The target is a bacterial cytoplasmic protein.

Target sequence: MINHFEEAHRFSRFNRKSLESDSTCGCFYCIEIYHPEKIDDWADEDENTAICPYCGIDSVIGESSGYPITKEFLKSMHEVWF

Starting nanobody (VHH), numbered sequentially along the chain: QVQLQESGGGLVQPGGSLRLSCAASGSPVSLYTNGWYRQVPGKERELVATITRSGKTIFADSARGRFTISRGNAKNTVYLQMNNLKPEDTAVYYCWSVKSGYIYERTWGQGTQVTVSS

The two are predicted to dock like this:
């Protein structure tokens, strides 16, 4: 069985370009959902990994990941990763 | 692997100030998002302040303007400066760290009591 919550994690890294074309993203640490325009801090030397503006963790995924950006999905990811 | 030890809590009068320290060992605090939660017994924990890996700070509404958070990389310590304290700031304060990257390593300290009472 494919564990979608584990697989979704790869979309939380080096995701600046993907997020720039999204209208919805969410953080699986604090479970906030928002427009990627709210993101004002980027991790890594190349500044291409999103940092959640509400909790400060690089745990943001966008709708371009193909996974549902819902409170339920994000909470399930939280349980796997945190 | 990082280990966290809080200090600096105590009893203070309303309007007073305290500086909490979170001494880290095992890894540099600069590799982590660091922050402080507080908890009043019987209530949900409240995120108070966060400092990101890039140095950006985030505050709860109840703390904004009164508290500051900083990181002393040479001493490997995270600080919470609390000014103009109010009775509702009474709580156990926990520092926390989340190392980001491939695997999120989350660590909590044991907490330090802050009591604001006349």
């Amino acid at each position: 069985m494919i564990n979608h919550f584990e697989e979704a994690h790869r979309f939380s890294r080096f995701n600046r370009k993907s997020l720039e074309s999204d209208s919805t993203c969410g953080c699986f640490y604090c479970i906030e959902i928002y427009h990627p325009e709210k993101i004002d801090d980027w991790a890594d030397e190349d500044e291409n990994t999103a940092i959640c503006p509400y909790c400060g963790i690089d745990s943001v995924i966008g709708e371009s990941s193909g996974y549902p950006i819902t409170k339920e999905f994000l909470k399930s990811m939280h349980e796997v990763w945190f | 692997q990082v280990q966290l030890q809080e200090s600096g809590g105590g009893l203070v009068q309303p309007g007073g100030s305290l500086r909490l320290s979170c001494a880290a060992s095992g890894s540099p605090v600069s590799l982590y998002t660091n922050g402080w939660y507080r908890q009043v017994p019987g209530k949900e924990r409240e995120l108070v302040a966060t400092i990101t890996r890039s140095g950006k700070t985030i505050f709860a509404d109840s703390a904004r303007g009164r508290f500051t958070i900083s990181r002393g990389n040479a001493k490997n310590t995270v600080y919470l400066q609390m000014n103009n304290l109010k009775p509702e700031d009474t709580a156990v304060y926990y520092c926390w760290s989340v190392k980001s990257g491939y695997i999120y390593e989350r660590t909590w300290g044991q907490g330090t009591q802050v009591t604001v009472s006349s």

All structures and shifts in binding described here are computational predictions, untested by experiment.

## Trial 1: positions 54 and 104

Changing binder Ser54 to Asn and Tyr104 to Trp is predicted to diminish binding relative to the starting design, which remains the reference. Originally, Ser54 in CDR2 hydrogen-bonds to target Asp41, while Tyr104 in CDR3 lies among target His9, Phe28, Trp81 and Phe82. The variant cannot be placed reliably, so the cause is unclear.

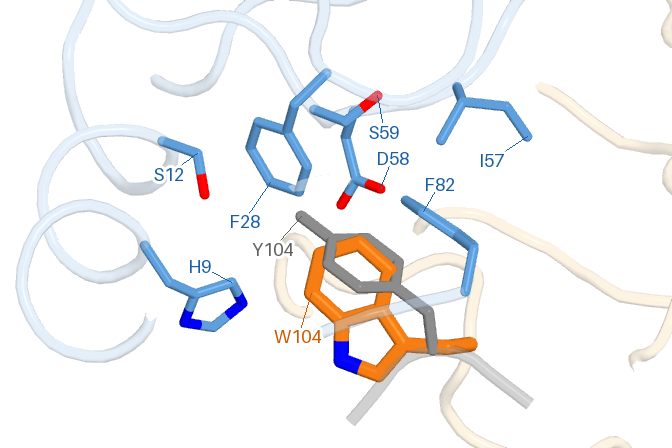
Tyr104 to Trp near target His9, Phe28 and Phe82, with the old side chain gray, the new one orange and target residues blue. Each close-up shows one of several predicted models, with close polar atoms joined by dashes; only those that persist from model to model count as bonds in the text.

## Trial 2: positions 53 and 100

With Arg53 to Phe and Ser100 to Asn, the nanobody is predicted to bind worse. Both original residues engage target Asp58, Arg53 from CDR2 by a salt bridge and Ser100 from CDR3 by a hydrogen bond. Phenylalanine cannot pair with a carboxylate, but the new pose is uncertain and neither change can be singled out.

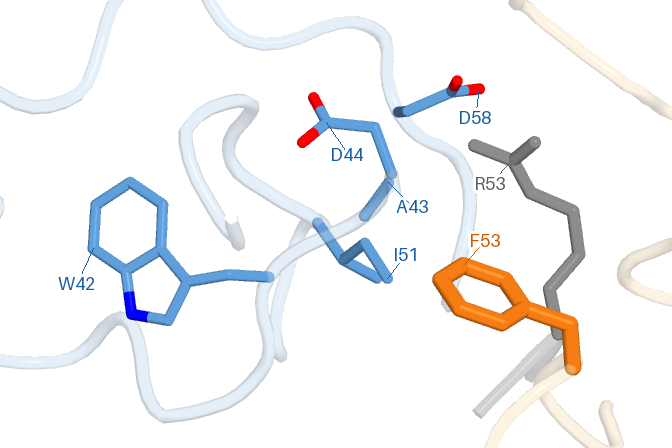
Arg53 to Phe near target Trp42, Asp44 and Asp58.

## Trial 3: positions 54, 100 and 102

Binder Ser54 to Ala, Ser100 to Asn and Tyr102 to Trp together are predicted to impair binding severely. Alanine lacks the hydroxyl that bonds to target Asp41, and asparagine may fit poorly beside target Asp58. Tyr102 in CDR3 only grazes the target. No dependable pose emerges to check these inferences.

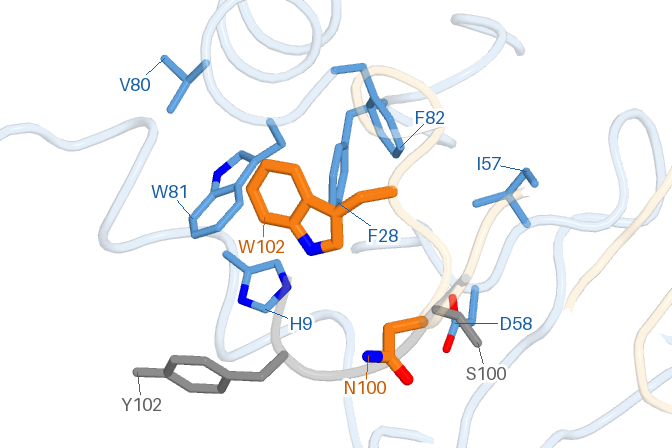
Tyr102 to Trp and Ser100 to Asn, laid onto the reference pose near target His9, Asp58 and Trp81.

## Trial 4: positions 54, 104 and 106

Combining binder Ser54 to Asn, Tyr104 to Trp and Arg106 to Glu is predicted to boost binding greatly, and this variant becomes the reference. Asn54 keeps the hydrogen bond to target Asp41 and adds one to the backbone of target Trp42. Trp104 gives up a bond to target Ser12, but sets its larger ring in the same aromatic cluster and hydrogen-bonds to target Asp58.

In CDR3, Glu106 trades arginine's contacts with target Phe82 for a hydrogen bond to target Tyr29, which binder Trp96 now engages too. Only Glu106 separates this variant from trial 1, so it makes the difference in this background, plausibly because a carboxylate pairs well with a tyrosine hydroxyl.

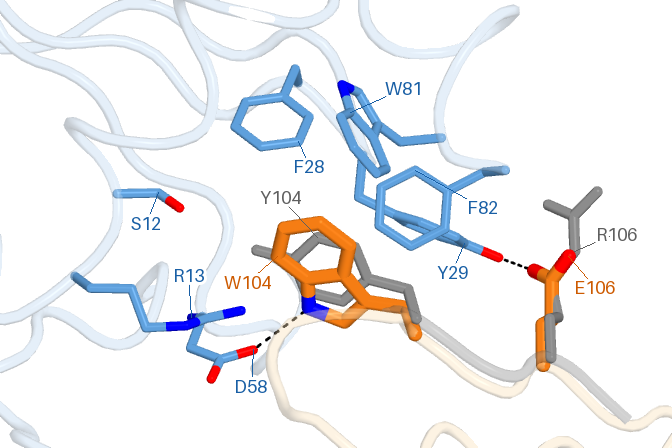
Tyr104 to Trp and Arg106 to Glu near target Phe28, Tyr29, Asp58 and Phe82.

## Trial 5: positions 52 and 106

The nanobody carrying Thr52 to Lys and Glu106 to Ile is predicted to bind far worse. In CDR2, Lys52 replaces a hydrogen bond to target Asp41 with salt bridges to target Asp40 and Asp41, while neighboring binder Arg53 loses its own bridge. Ile106 leaves target Tyr29 for target Phe82. The new charge pairs apparently cannot offset the losses.

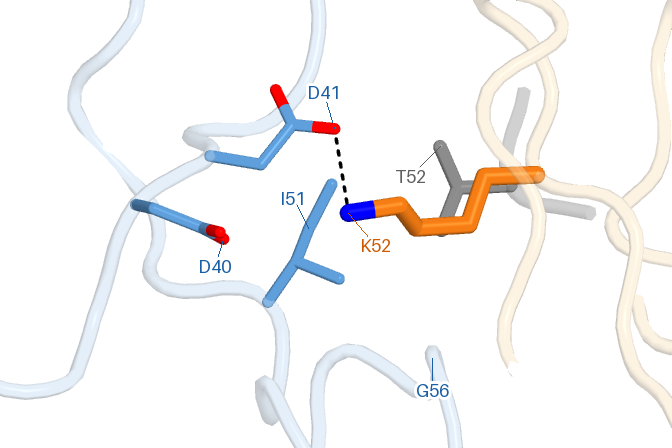
Thr52 to Lys near target Asp40, Asp41 and Gly56.

## Trial 6: positions 102 and 106

Changing binder Tyr102 to Glu and Glu106 to Leu is predicted to impair binding. Position 102 stays peripheral, now brushing target Arg13. Leu106 still rests against target Tyr29 but has no polar group to bond with it, and binder Trp96 loses that tyrosine too. The broken network is a likely cause.

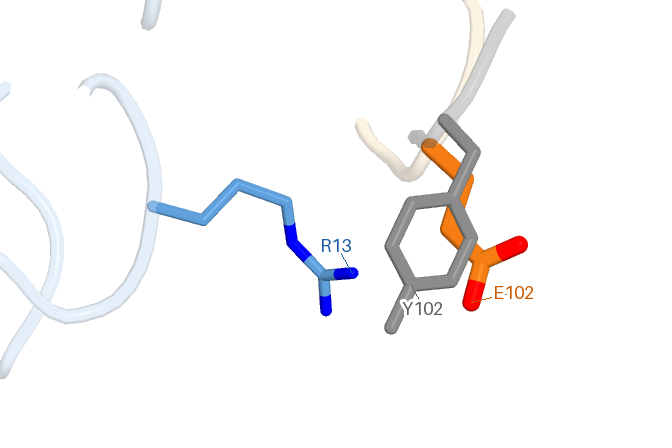
Tyr102 to Glu near target Arg13.

## Trial 7: positions 33, 96 and 101

Together, binder Thr33 to Gln, Trp96 to Leu and Gly101 to Tyr are predicted to diminish binding. In CDR1, the longer Gln33 bonds to the target backbone at Cys55 instead of Gly56. In CDR3, Leu96 loses the indole's hydrogen bond to target Tyr29 and its contact with target Ile57. Tyr101 leans on target Arg13 and bonds to target Asp44, seemingly too little to compensate.

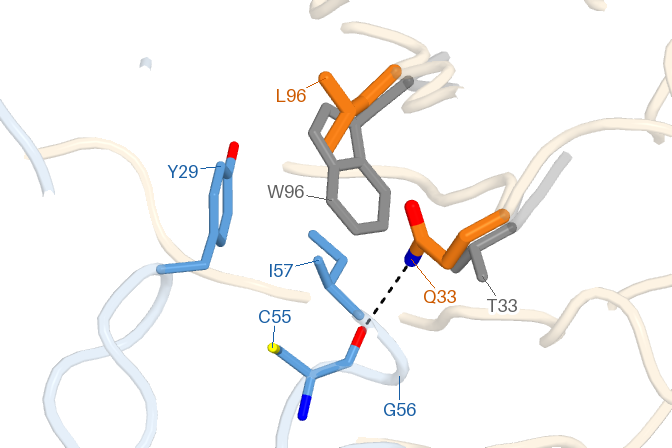
Thr33 to Gln and Trp96 to Leu near target Tyr29, Cys55, Gly56 and Ile57.

## Trial 8: positions 54 and 102

With Asn54 to Leu and Tyr102 to Leu, the nanobody is predicted to bind much worse. Leu54 resembles asparagine in size but cannot make its hydrogen bonds to target Asp41 and Trp42, and binder Thr52 and Arg53 also lose their polar contacts. Leu102 merely skims target Arg13, so a loosened CDR2 is the likelier explanation.

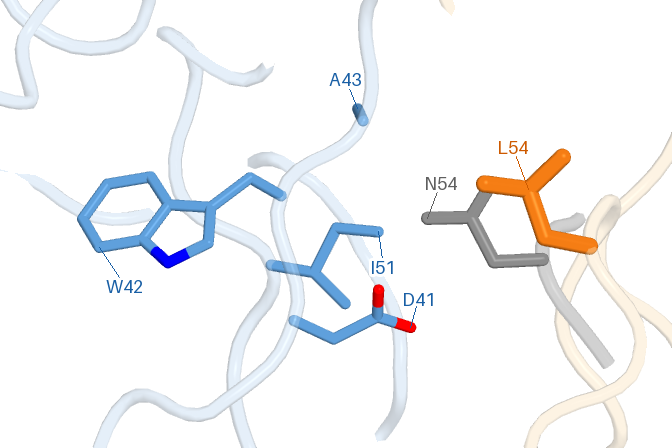
Asn54 to Leu near target Asp41, Trp42 and Ile51.

## Trial 9: positions 53 and 102

Changing binder Arg53 to Thr and Tyr102 to Arg is predicted to improve binding, and both changes enter the reference. The salt bridge to target Asp58 disappears, as do the tyrosine's faint contacts with target His9 and Trp81. Neither new residue holds the target consistently. The contacts do not explain the gain, though the bridge appears dispensable.

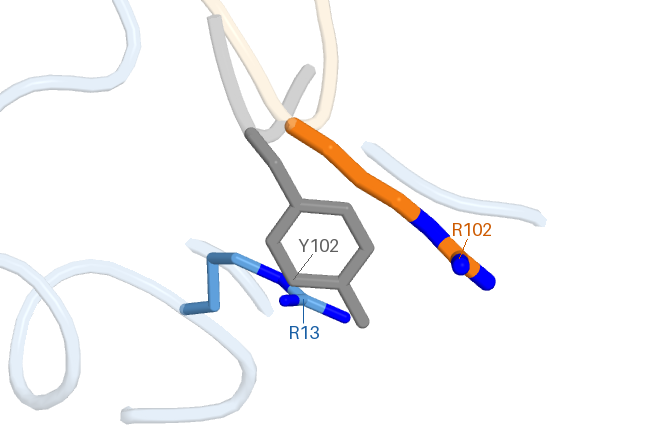
Tyr102 to Arg near target Arg13.

## Trial 10: positions 54 and 104

Binder Asn54 to Tyr, paired with Trp104 to Gln, is predicted to diminish binding sharply. The variant has no trustworthy pose, leaving only the old contacts as a guide. Tyrosine may be too bulky beside target Asp41 and Trp42, and glutamine offers no ring to the target's aromatic cluster.

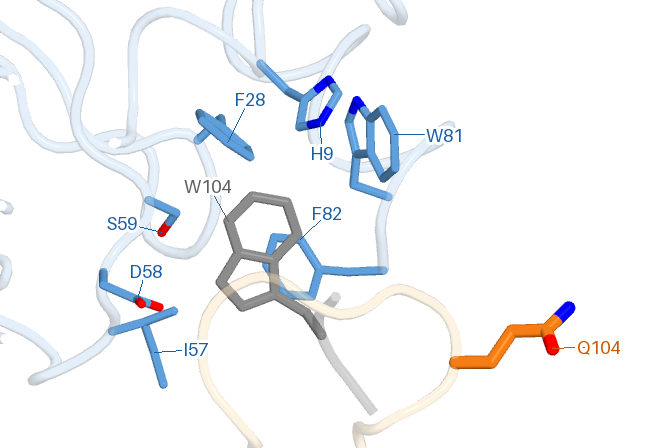
Trp104 to Gln, laid onto the reference pose among target His9, Phe28, Trp81 and Phe82.

## Trial 11: positions 54, 104 and 106

After Asn54 to Ser, Trp104 to Tyr and Glu106 to Pro, the nanobody is predicted to bind worse. Ser54 holds target Asp41 but misses the backbone of target Trp42, while Tyr104 stays in the aromatic cluster. Pro106 touches target Phe82 instead of Tyr29, and binder Thr50 in CDR2 loses target Cys55. The missing hydrogen bonds may account for the decline.

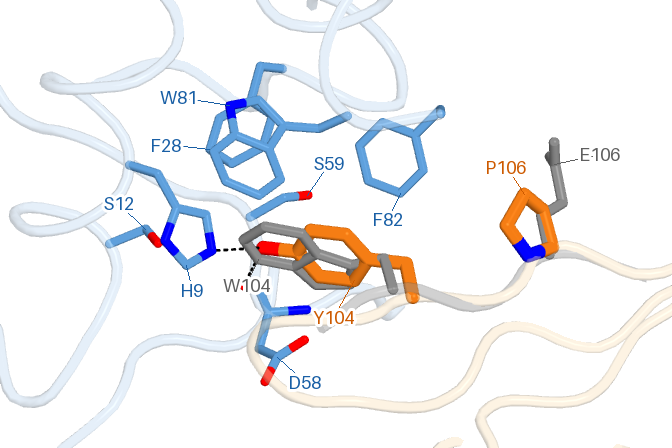
Trp104 to Tyr and Glu106 to Pro near target His9, Phe28, Trp81 and Phe82.

## Trial 12: positions 32 and 103

Changing binder Tyr32 to Asn and Ile103 to Gly is predicted to leave binding essentially unchanged, and the reference stands. Position 32 in CDR1 makes no lasting target contact in either form. Position 103 in CDR3 gains only a glancing touch on target Trp81. Both appear marginal to the interface.

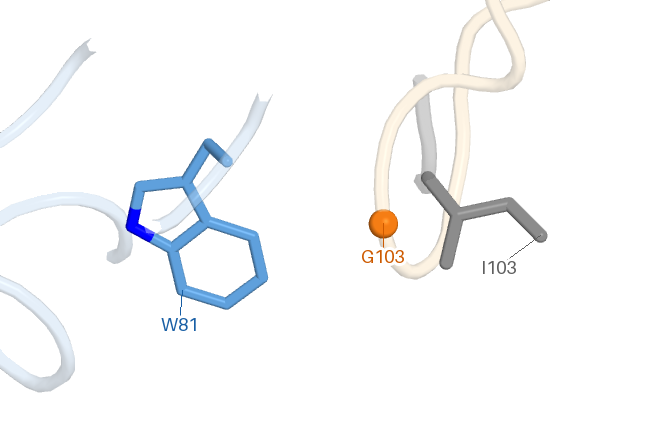
Ile103 to Gly near target Trp81.

## Trial 13: positions 33, 50 and 54

Binder Thr33 to Ser, Thr50 to Ile and Asn54 to Ala are jointly predicted to impair binding heavily. The original residues hydrogen-bond to the target backbone at Gly56, Cys55 and Trp42, respectively. Isoleucine and alanine side chains cannot do this, and serine lacks threonine's methyl for packing. Any of these losses could matter, since the new pose is unresolved.

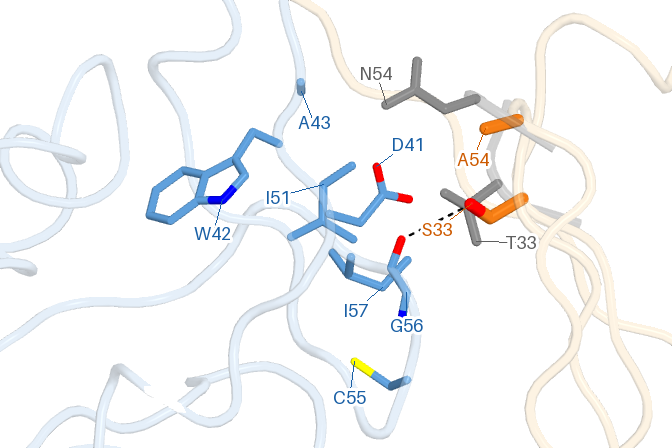
Thr33 to Ser and Asn54 to Ala near target Asp41, Trp42, Gly56 and Ile57.

## Trial 14: positions 33, 101 and 106

A nanobody with Thr33 to Ile, Gly101 to Glu and Glu106 to Tyr is predicted to bind far worse. Ile33 removes the hydroxyl that bonds to target Gly56, and Tyr106 removes the carboxylate that bonds to target Tyr29. Gly101 has no stable contact to lose. Without a reliable pose, blaming the two missing groups remains tentative.

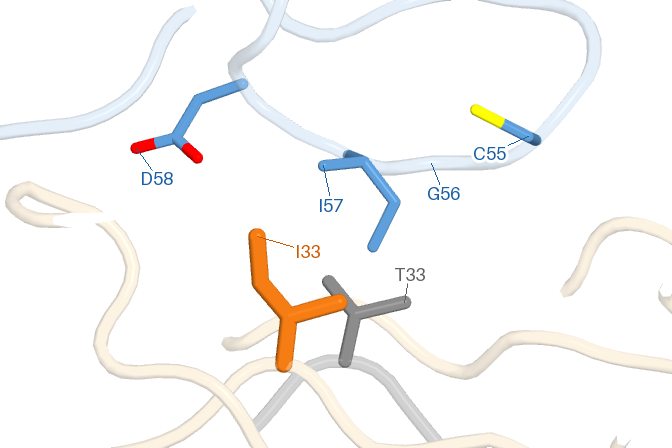
Thr33 to Ile near target Cys55, Gly56 and Ile57.

## Trial 15: positions 54, 104 and 106

Changing binder Asn54 to Ser, Trp104 to Tyr and Glu106 to Met is predicted to diminish binding greatly. Ser54 again holds only target Asp41, and Tyr104 now touches only target Trp81. Met106 lies against target Tyr29 and Phe82 without a hydrogen bond. Target Tyr29 bonds to binder Tyr37 instead of Trp96. Only position 106 differs from the milder loss in trial 11, suggesting that methionine disturbs the seating of CDR3 more than proline does.

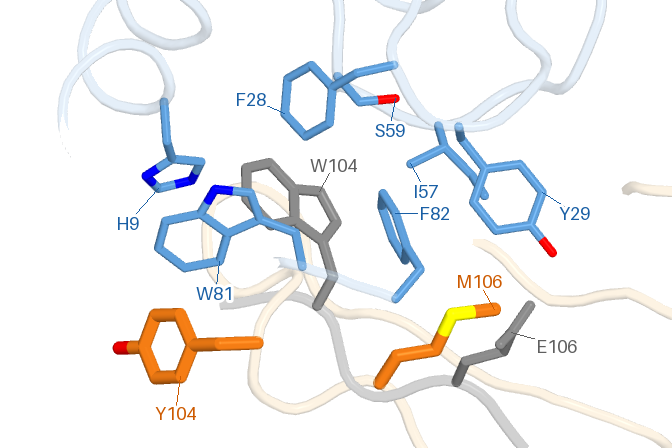
Trp104 to Tyr and Glu106 to Met near target Tyr29, Trp81 and Phe82.

## Trial 16: positions 29, 32 and 101

Together, binder Val29 to Ile, Tyr32 to Asn and Gly101 to Thr are predicted to boost binding, and all three join the reference. The two CDR1 positions have no persistent target contact before or after. Thr101 gains a backbone hydrogen bond to target Arg13, perhaps because replacing glycine steadies the loop, although its contribution is not isolated.

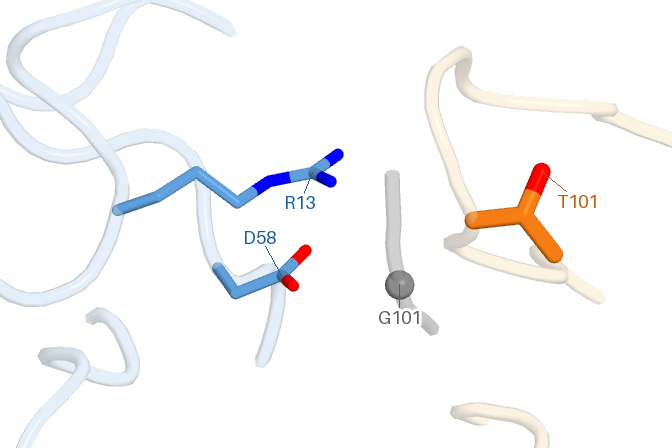
Gly101 to Thr near target Arg13 and Asp58.

## Trial 17: positions 33, 52 and 100

The combination of binder Thr33 to Ile, Thr52 to Pro and Ser100 to Gly is predicted to impair binding severely. In the reference, Thr33 hydrogen-bonds to target Gly56, Thr52 to target Asp41, and Ser100 to target Arg13 and Asp58. All three hydroxyls vanish, and proline and glycine may also reshape their loops. No credible pose is available to confirm this.

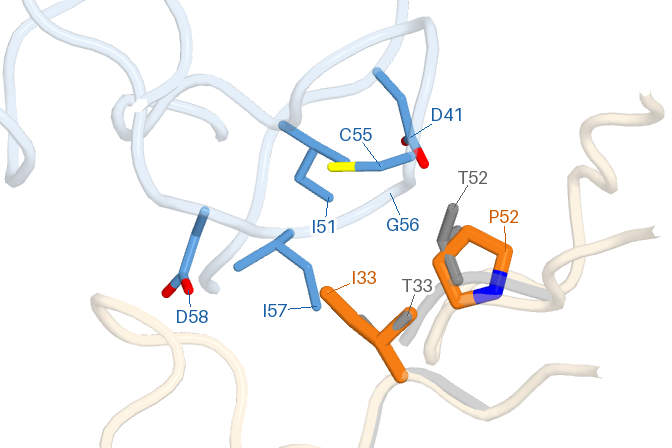
Thr33 to Ile and Thr52 to Pro, laid onto the reference pose near target Asp41, Ile51 and Gly56.

## Trial 18: positions 52, 54 and 96

With Thr52 to Lys, Asn54 to Gly and Trp96 to Ile, the nanobody is predicted to bind much worse. Lys52 forms a salt bridge to target Asp41, and binder Lys56 shifts its bridge there from target Asp40. Gly54 loses asparagine's hold on the target, while Ile96 scarcely reaches target Tyr29. As in trial 5, added charge seems a poor substitute for well-placed hydrogen bonds and packing.

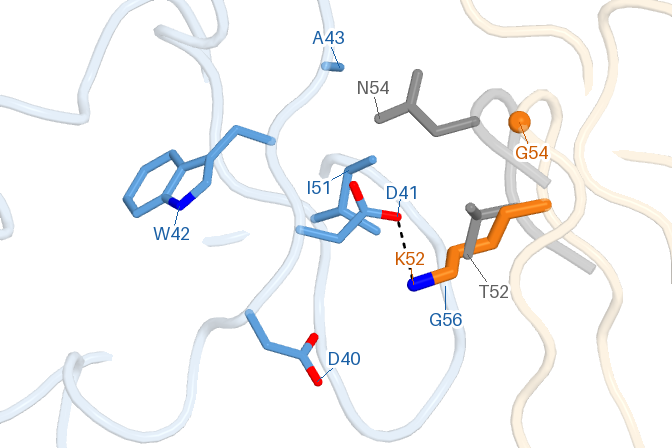
Thr52 to Lys and Asn54 to Gly near target Asp40, Asp41 and Trp42.

## What the predictions favor

The best design comes from trial 16 and is predicted to bind far better than the start, with a confidently modelled interface. It carries Val29 to Ile, Tyr32 to Asn, Arg53 to Thr, Ser54 to Asn, Gly101 to Thr, Tyr102 to Arg, Tyr104 to Trp and Arg106 to Glu.

Final sequence: QVQLQESGGGLVQPGGSLRLSCAASGSPISLNTNGWYRQVPGKERELVATITTNGKTIFADSARGRFTISRGNAKNTVYLQMNNLKPEDTAVYYCWSVKSTRIWEETWGQGTQVTVSS

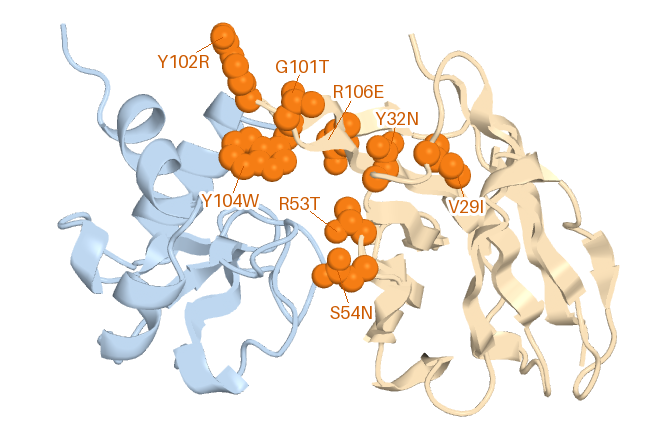
The whole final complex, with the target pale blue, the binder pale orange and side chains that differ from the start as orange spheres.

In the binder's CDR3, the predictions favor a large aromatic residue, Trp104, against target His9, Phe28, Trp81 and Phe82. They also favor Glu106 and Trp96 sharing target Tyr29, with glutamate the best-supported single gain. Nearby, binder Val98 covers target Ile57, Ser100 bonds to target Arg13 and Asp58, and Thr101 adds a backbone bond to that arginine.

In CDR1 and CDR2, they favor compact polar side chains: Thr33 and Thr50 for the target backbone at Gly56 and Cys55, Thr52 for target Asp41, and Asn54 for both target Asp41 and the Trp42 backbone. Binder Lys56 pairs with target Asp40, and binder Ile58 rests on target Pro53 and Tyr54. Binder positions 29, 32, 53, 102 and 103 appear more tolerant.

Because changes come in groups, the cautions are inferences. The predictions disfavor nonpolar residues at binder positions 54 and 106, lysine at 52, loss of the rings at 96 and 104, and removal of the hydroxyls that hold the target's loops.